# Designing a minibinder for MOB kinase activator 3B

The target is MOB kinase activator 3B from jawed vertebrates. Its site is a mostly helical surface, bordered by loops, that mixes nonpolar and charged side chains.

Target sequence: MSIALKQVFNKDKTFRPKRKFEPGTQRFELHKRAQASLNSGVDLKAAVQLPSGEDQNDWVAVHVVDFFNRINLIYGTICEFCTERTCPVMSGGPKYEYRWQDDLKYKKPTALPAPQYMNLLMDWIEVQINNEEIFPTCVGVPFPKNFLQICKKILCRLFRVFVHVYIHHFDRVIVMGAEAHVNTCYKHFYYFVTEMNLIDRKELEPLKEMTSRMCH

Starting 63-residue binder: MKRVLDQFSEEERKKFVELYKRYKEALKKPPPEGMEEMFEVLQELKKAGVNLEKLMEELKEEV

Co-folded model of the target and the binder:
């Protein structure tokens, strides 16, 4: 059974993509705990802290999956406005161009239209989340030694989705009435990656001014 | 002045109105709880194959 997420971009979907955590596992309990903490009115800074006695890698794994799901949905709401014509190069305003690199077709950094970049990014993350050698689901199977490094790369690339949406498509988010929800997701993401030290400060630069106003 | 909704049957328009009502209810929830429902409704409305912004504006007037 694959725990792969249902893609937001699938035309026949009538329900939200889900990542299932198997009941009776620690990750299921941590996912439930994270959701309950967010819903209880606890501030976001407190909600992201590793619970006492819990494993850091499990906590990070749960949040990476949850952020992947949320950011997938956010991009999905405005992706019709993000085309090869309107966004011919994946960017974060005039100062930041994001080039795609992987170990497959794009072995050297390659400038791509934003919609192409987003598809490759979401597929690349999904493959890793579904890889039992990186995100093991069986009891007693340890995370790889480089797990947090892999998560840093995933979160850095997910941050670029926020950058692109905020800078190039936030007027569409506002028209849809979703600005408060996107802002809360971003604040949660920001507090999490800074609490767990999972993103290089340099990568946060494109949204530094906005983040300062929003997170004070 | 021709609305996007005019190309749809009465049955289809009722479905869109119900989806829009779900969207409004999701917006009333705390963002973590309501966010996924809101985005899911937007994905369903996109299946209509019309300009989503105009569809949402017209549904707002219907409700």
């Amino acid at each position: 059974m694959s725990i792969a997420l249902k893609q937001v971009f699938n035309k026949d979907k009538t329900f939200r993509p889900k990542r299932k955590f198997e009941p009776g596992t620690q990750r299921f309990e941590l996912h439930k705990r994270a959701q309950a903490s967010l819903n209880s009115g606890v501030d976001l800074k407190a909600a992201v802290q590793l619970p006492s006695g819990e494993d850091q890698n499990d906590w990070v794994a749960v949040h990476v999956v949850d952020f992947f799901n949320r950011i997938n949905l956010i991009y999905g709401t405005i992706c019709e406005f993000c085309t090869e014509r309107t966004c011919p190069v994946m960017s974060g305003g005039p100062k930041y161009e994001y080039r795609w690199q992987d170990d497959l077709k794009y072995k050297k950094p390659t400038a791509l239209p934003a919609p192409q970049y987003m598809n490759l990014l979401m597929d690349w993350i999904e493959v890793q989340i579904n890889n039992e050698e990186i995100f093991p689901t069986c009891v007693g199977v340890p995370f790889p030694k480089n797990f947090l490094q892999i998560c840093k790369k995933i979160l850095c690339r997910l941050f670029r989705v926020f950058v692109h949406v905020y800078i190039h498509h936030f007027d569409r988010v506002i028209v849809m009435g979703a600005e408060a929800h996107v802002n809360t997701c971003y604040k949660h993401f920001y507090y999490f990656v800074t609490e767990m030290n999972l993103i290089d400060r340099k990568e946060l630069e494109p949204l530094k001014e906005m983040t300062s106003r929003m997170c004070h | 002045m021709k609305r996007v909704l005019d190309q749809f049957s009465e049955e289809e328009r009722k479905k869109f109105v119900e989806l829009y009502k779900r969207y409004k209810e999701a917006l009333k929830k705390p963002p973590p709880e309501g966010m996924e429902e809101m985005f899911e409704v937007l994905q369903e409305l996109k299946k209509a194959g019309v300009n989503l912004e105009k569809l949402m504006e017209e549904l707002k007037e219907e409700v």

All structures and binding changes here are computed predictions, not measurements. Each variant is made from and compared with the parent sequence, the best design so far. Mutations are always in the binder.

## Variant 1

Problem: L27 in helix 1 grazes target G177 and H181, while E44 in helix 2 grazes target F15. What do L27->V and E44->H do to binding?

Solution: They weaken predicted binding. No reliable bound arrangement emerges, and such faint contacts do not show which mutation is responsible.

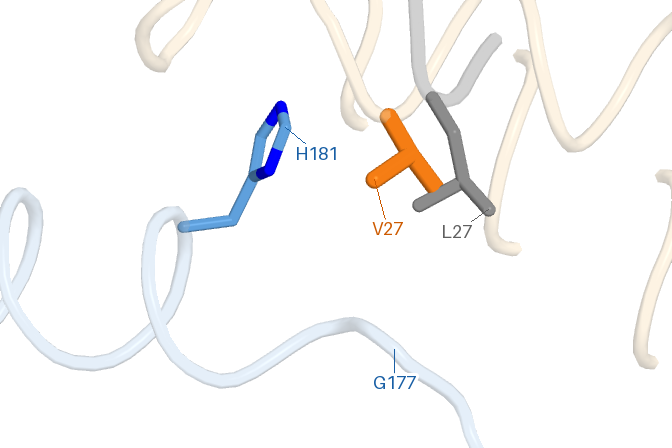
L27->V beside target G177 and H181, with the old side chain gray, the new one orange and target residues blue. Throughout, dashed lines are the polar contacts of just the one model drawn; the description keeps to bonds found in a majority of the models.

## Variant 2

Problem: E36 in helix 2 rests against target L73. How does E36->K stack up against the parent sequence?

Solution: It is predicted to fall far behind, with no dependable placement. Reversing the charge may bring repulsion from nearby target R16.

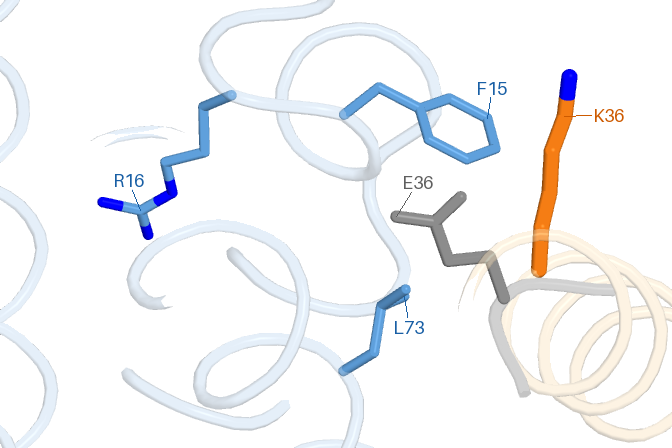
E36->K with target F15, R16 and L73.

## Variant 3

Problem: K47 in helix 2 has no lasting target contact. What would you expect K47->L to do to binding, if anything?

Solution: Probably nothing, as the prediction is about level. Leucine also finds no steady partner, which may explain the tolerance. The parent sequence keeps lysine.

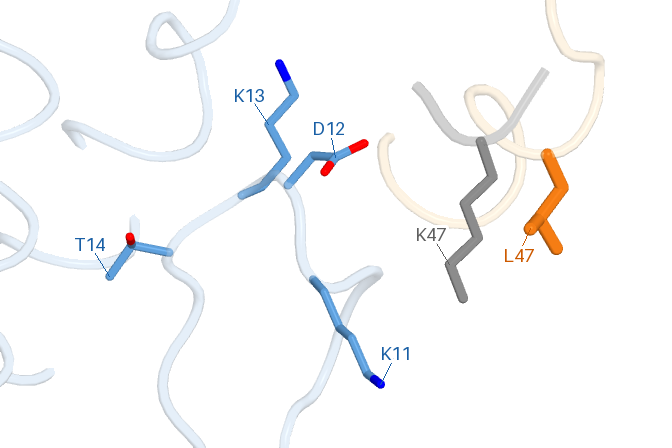
K47->L with target K11, D12, K13 and T14.

## Variant 4

Problem: Y23 in helix 1 hydrogen-bonds to the backbone of target M176. What is the binding outcome of Y23->A?

Solution: A predicted reduction, with the binder's placement uncertain. Alanine lacks both ring and hydroxyl, so it probably removes an anchor.

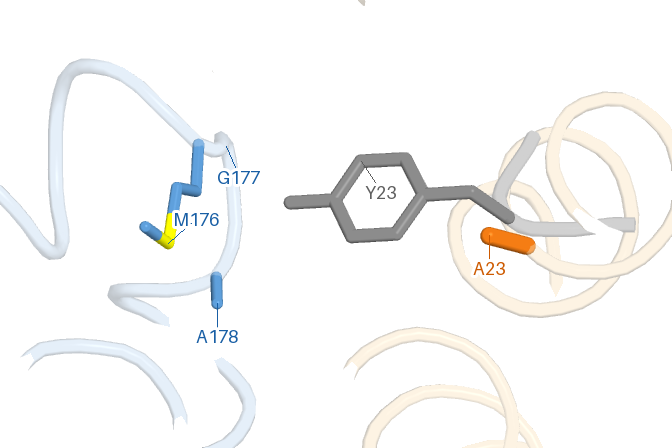
Y23->A with target M176, G177 and A178.

## Variant 5

Problem: L52 in helix 3 lies against target M176. Does L52->E compromise binding?

Solution: Yes, modelled binding suffers, and no convincing complex emerges. Glutamate is probably a poor partner for methionine, and nearby target E80 may repel it.

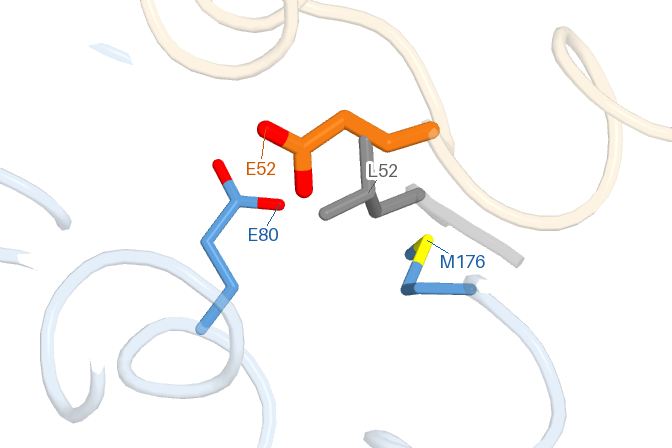
L52->E with target E80 and M176.

## Variant 6

Problem: K46 in helix 2 hydrogen-bonds to the backbone of target G76. What does K46->H do to binding?

Solution: It weakens predicted binding and leaves the docking unclear. Histidine, shorter and mostly neutral, may fail to reach that backbone.

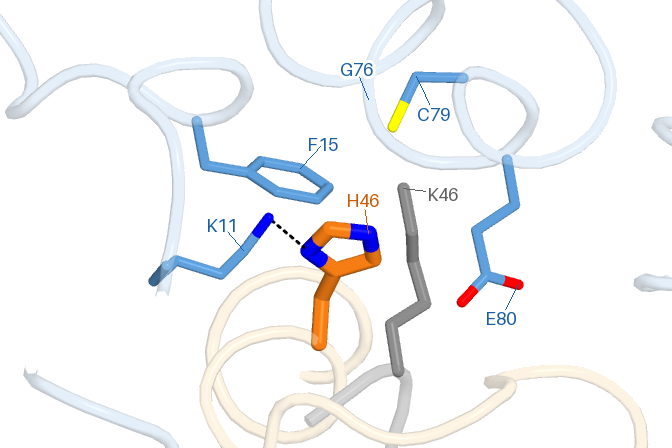
K46->H with target G76, C79 and E80.

## Variant 7

Problem: E53 in helix 3 forms a salt bridge with target R172 and touches target V175. How does E53->I compare with the parent sequence?

Solution: It is roughly level in predicted binding and is not kept. Isoleucine contacts target F81, R172 and V175, so nonpolar packing may offset the lost salt bridge.

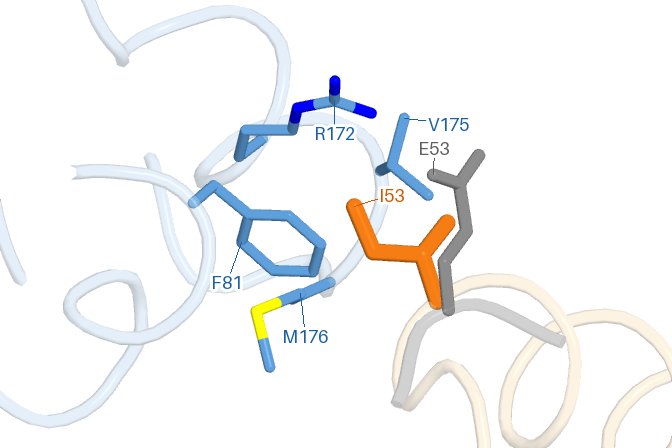
E53->I with target F81, R172 and V175.

## Variant 8

Problem: Binder L27 skims target G177 and H181, and binder K46 bonds to the backbone of target G76. What would you expect from L27->V with K46->R?

Solution: Stronger binding is predicted, and both mutations enter the parent sequence. Arginine keeps the backbone bond, contacts target F9 and forms a salt bridge with target E80, while valine still only skims its neighbours. The binder shifts, and its E53 meets target F81. Arginine's long reach and multiple hydrogen-bond donors plausibly help, although neither mutation is tested alone.

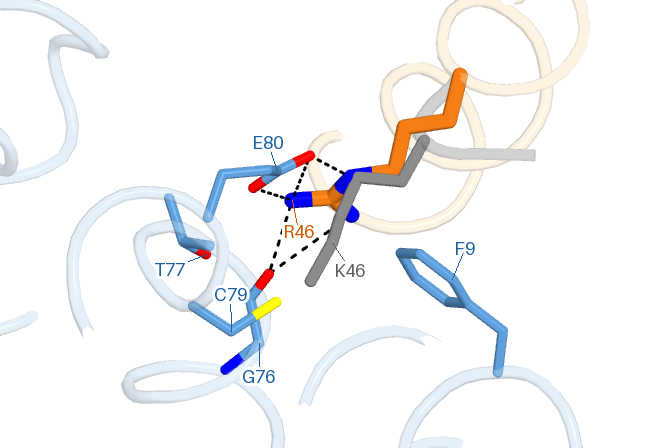
K46->R with target F9, G76 and E80.

## Variant 9

Problem: Binder R46 now engages target F9, G76 and E80. What is the binding outcome of R46->S?

Solution: A large predicted reduction, without a trustworthy placement. Serine is short and neutral. Like the histidine result, this suggests that the position needs length and positive charge.

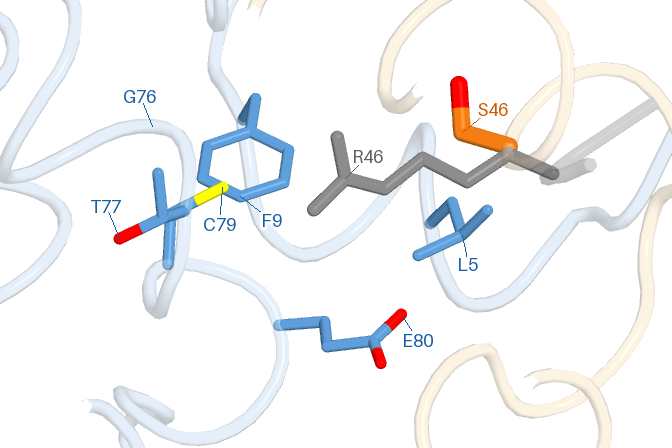
R46->S with target F9, G76 and E80.

## Variant 10

Problem: M35 in helix 2 nestles against target L73, I74 and H181. Does M35->I compromise binding?

Solution: No, it strengthens predicted binding and is carried forward. Isoleucine touches the same residues, while binder K29 loses a backbone hydrogen bond to target H181 and binder P32 leaves target Q35. The contacts do not explain the gain, though a stiffer, branched side chain may fit more snugly.

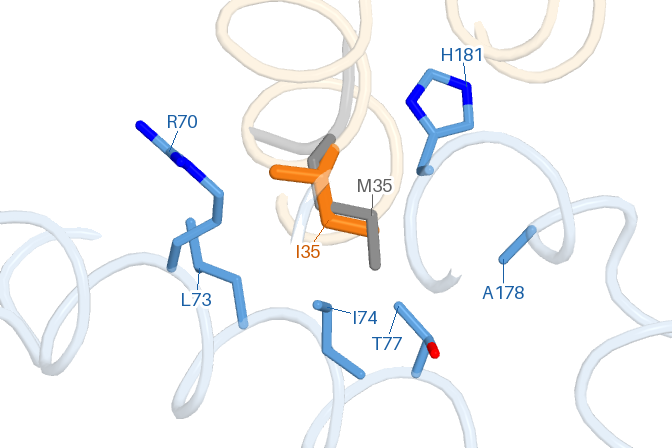
M35->I with target L73, I74 and H181.

## Variant 11

Problem: M56 in helix 3 only brushes target M176. What does M56->G do to binding?

Solution: It weakens computed binding. Glycine makes no steady contact. Binder R46 gains a hydrogen bond to the backbone of target T77, binder L52 meets target M176, and binder E53 trades target F81 for V175. These changes offer no clear cause, but flexible glycine may destabilize the helix.

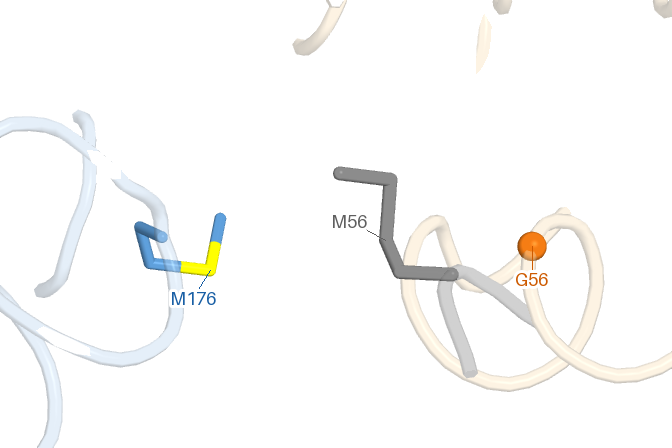
M56->G with target M176.

## Variant 12

Problem: Binder I35 sits against target L73, I74 and H181. Binder E36 touches target L73 and now forms a salt bridge with target R16. How does I35->V with E36->Y stack up against the parent sequence?

Solution: Far behind in predicted binding, with no reliable complex. Valine offers less packing surface and tyrosine cannot keep the salt bridge, so either could contribute.

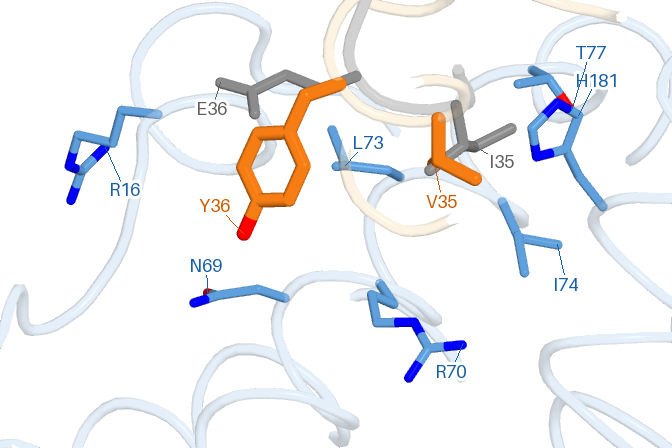
I35->V and E36->Y with target R16, L73, I74 and H181.

## Variant 13

Problem: Binder I35 contacts target L73, I74 and H181. What would you expect I35->V alone to do?

Solution: It is expected to weaken binding greatly. Valine keeps target L73 and H181 but loses I74, although binder K29 regains its backbone bond to target H181. Being one carbon smaller, valine probably underfills the patch. This mutation could account for the previous loss, leaving the effect of E36->Y unknown.

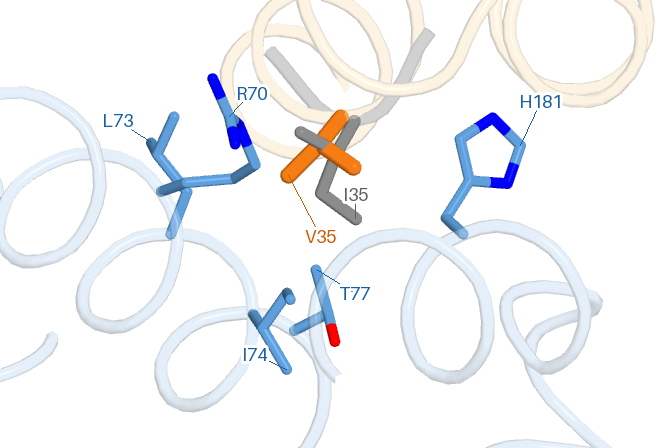
I35->V with target L73, I74 and H181.

## Variant 14

Problem: F39 in helix 2 leans on target F9, L73 and G76. What is the binding outcome of F39->Y?

Solution: A predicted improvement, which joins the parent sequence. Tyrosine keeps target L73 and G76 and exchanges F9 for T14. Its hydroxyl may suit this more polar neighbour, though no new hydrogen bond appears.

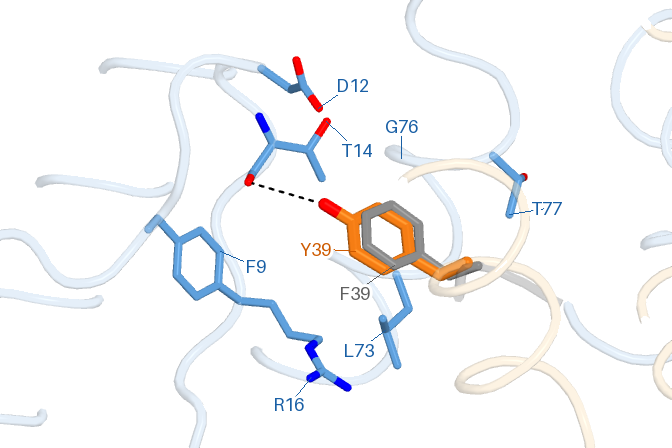
F39->Y with target F9, T14, L73 and G76.

## Variant 15

Problem: L42 in helix 2 contacts target T77 and M176. Binder E53 touches target F81 and pairs with target R172. Does combining L42->F and E53->Y compromise binding?

Solution: Yes, severely, according to the prediction. Phenylalanine retains only target M176, and tyrosine meets target F81, V175 and M176 without the salt bridge. The binder shifts, and its V27, E33 and L52 lose contacts with target G177, H181 and E80, respectively. Added bulk or lost charge may be responsible, but the mutations' effects cannot be separated.

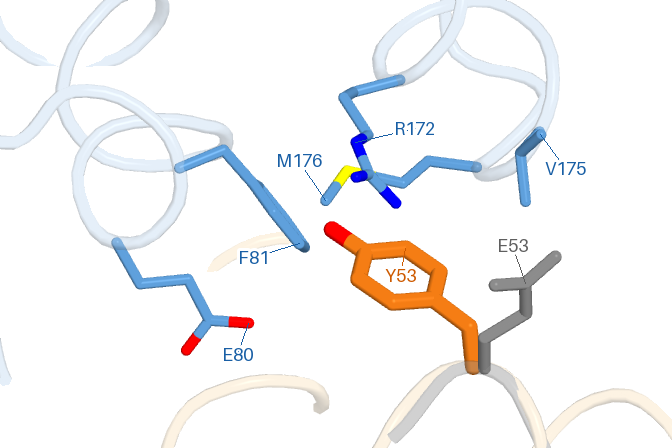
E53->Y with target F81, R172, V175 and M176, the old binder overlaid on the new pose.

## What this target wants from a binder

The best design carries L27->V, M35->I, F39->Y and K46->R. It is predicted to bind far better than the start, with a confidently modelled interface.

Final sequence: MKRVLDQFSEEERKKFVELYKRYKEAVKKPPPEGIEEMYEVLQELRKAGVNLEKLMEELKEEV

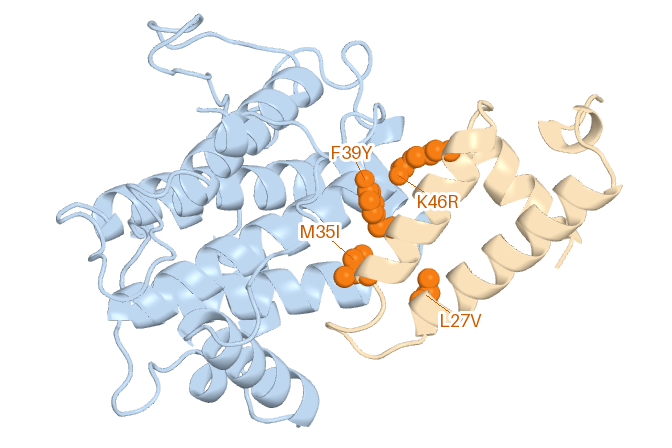
The final complex, with the target pale blue, the binder pale orange and mutated side chains as orange spheres.

The predictions favor an interface built around binder helix 2. Isoleucine at 35 suits the patch of target L73, I74 and H181, tyrosine at 39 reaches target T14, and leucine at 42 covers target T77 and M176. Complementary charges surround this core. Binder E36 and E40 pair with target R16, while a long, positive side chain at 46 reaches both target E80 and the G76 backbone.

On the flanking helices, the predictions favor tyrosine at 23 for its bond to the target M176 backbone, and leucine over glutamate at 52. Binder position 53 accepts glutamate or isoleucine, and position 47 tolerates leucine.

They disfavor smaller side chains such as alanine at 23, valine at 35, and histidine or serine at 46, along with lysine at 36, glycine at 56, and aromatic rings introduced together at 42 and 53.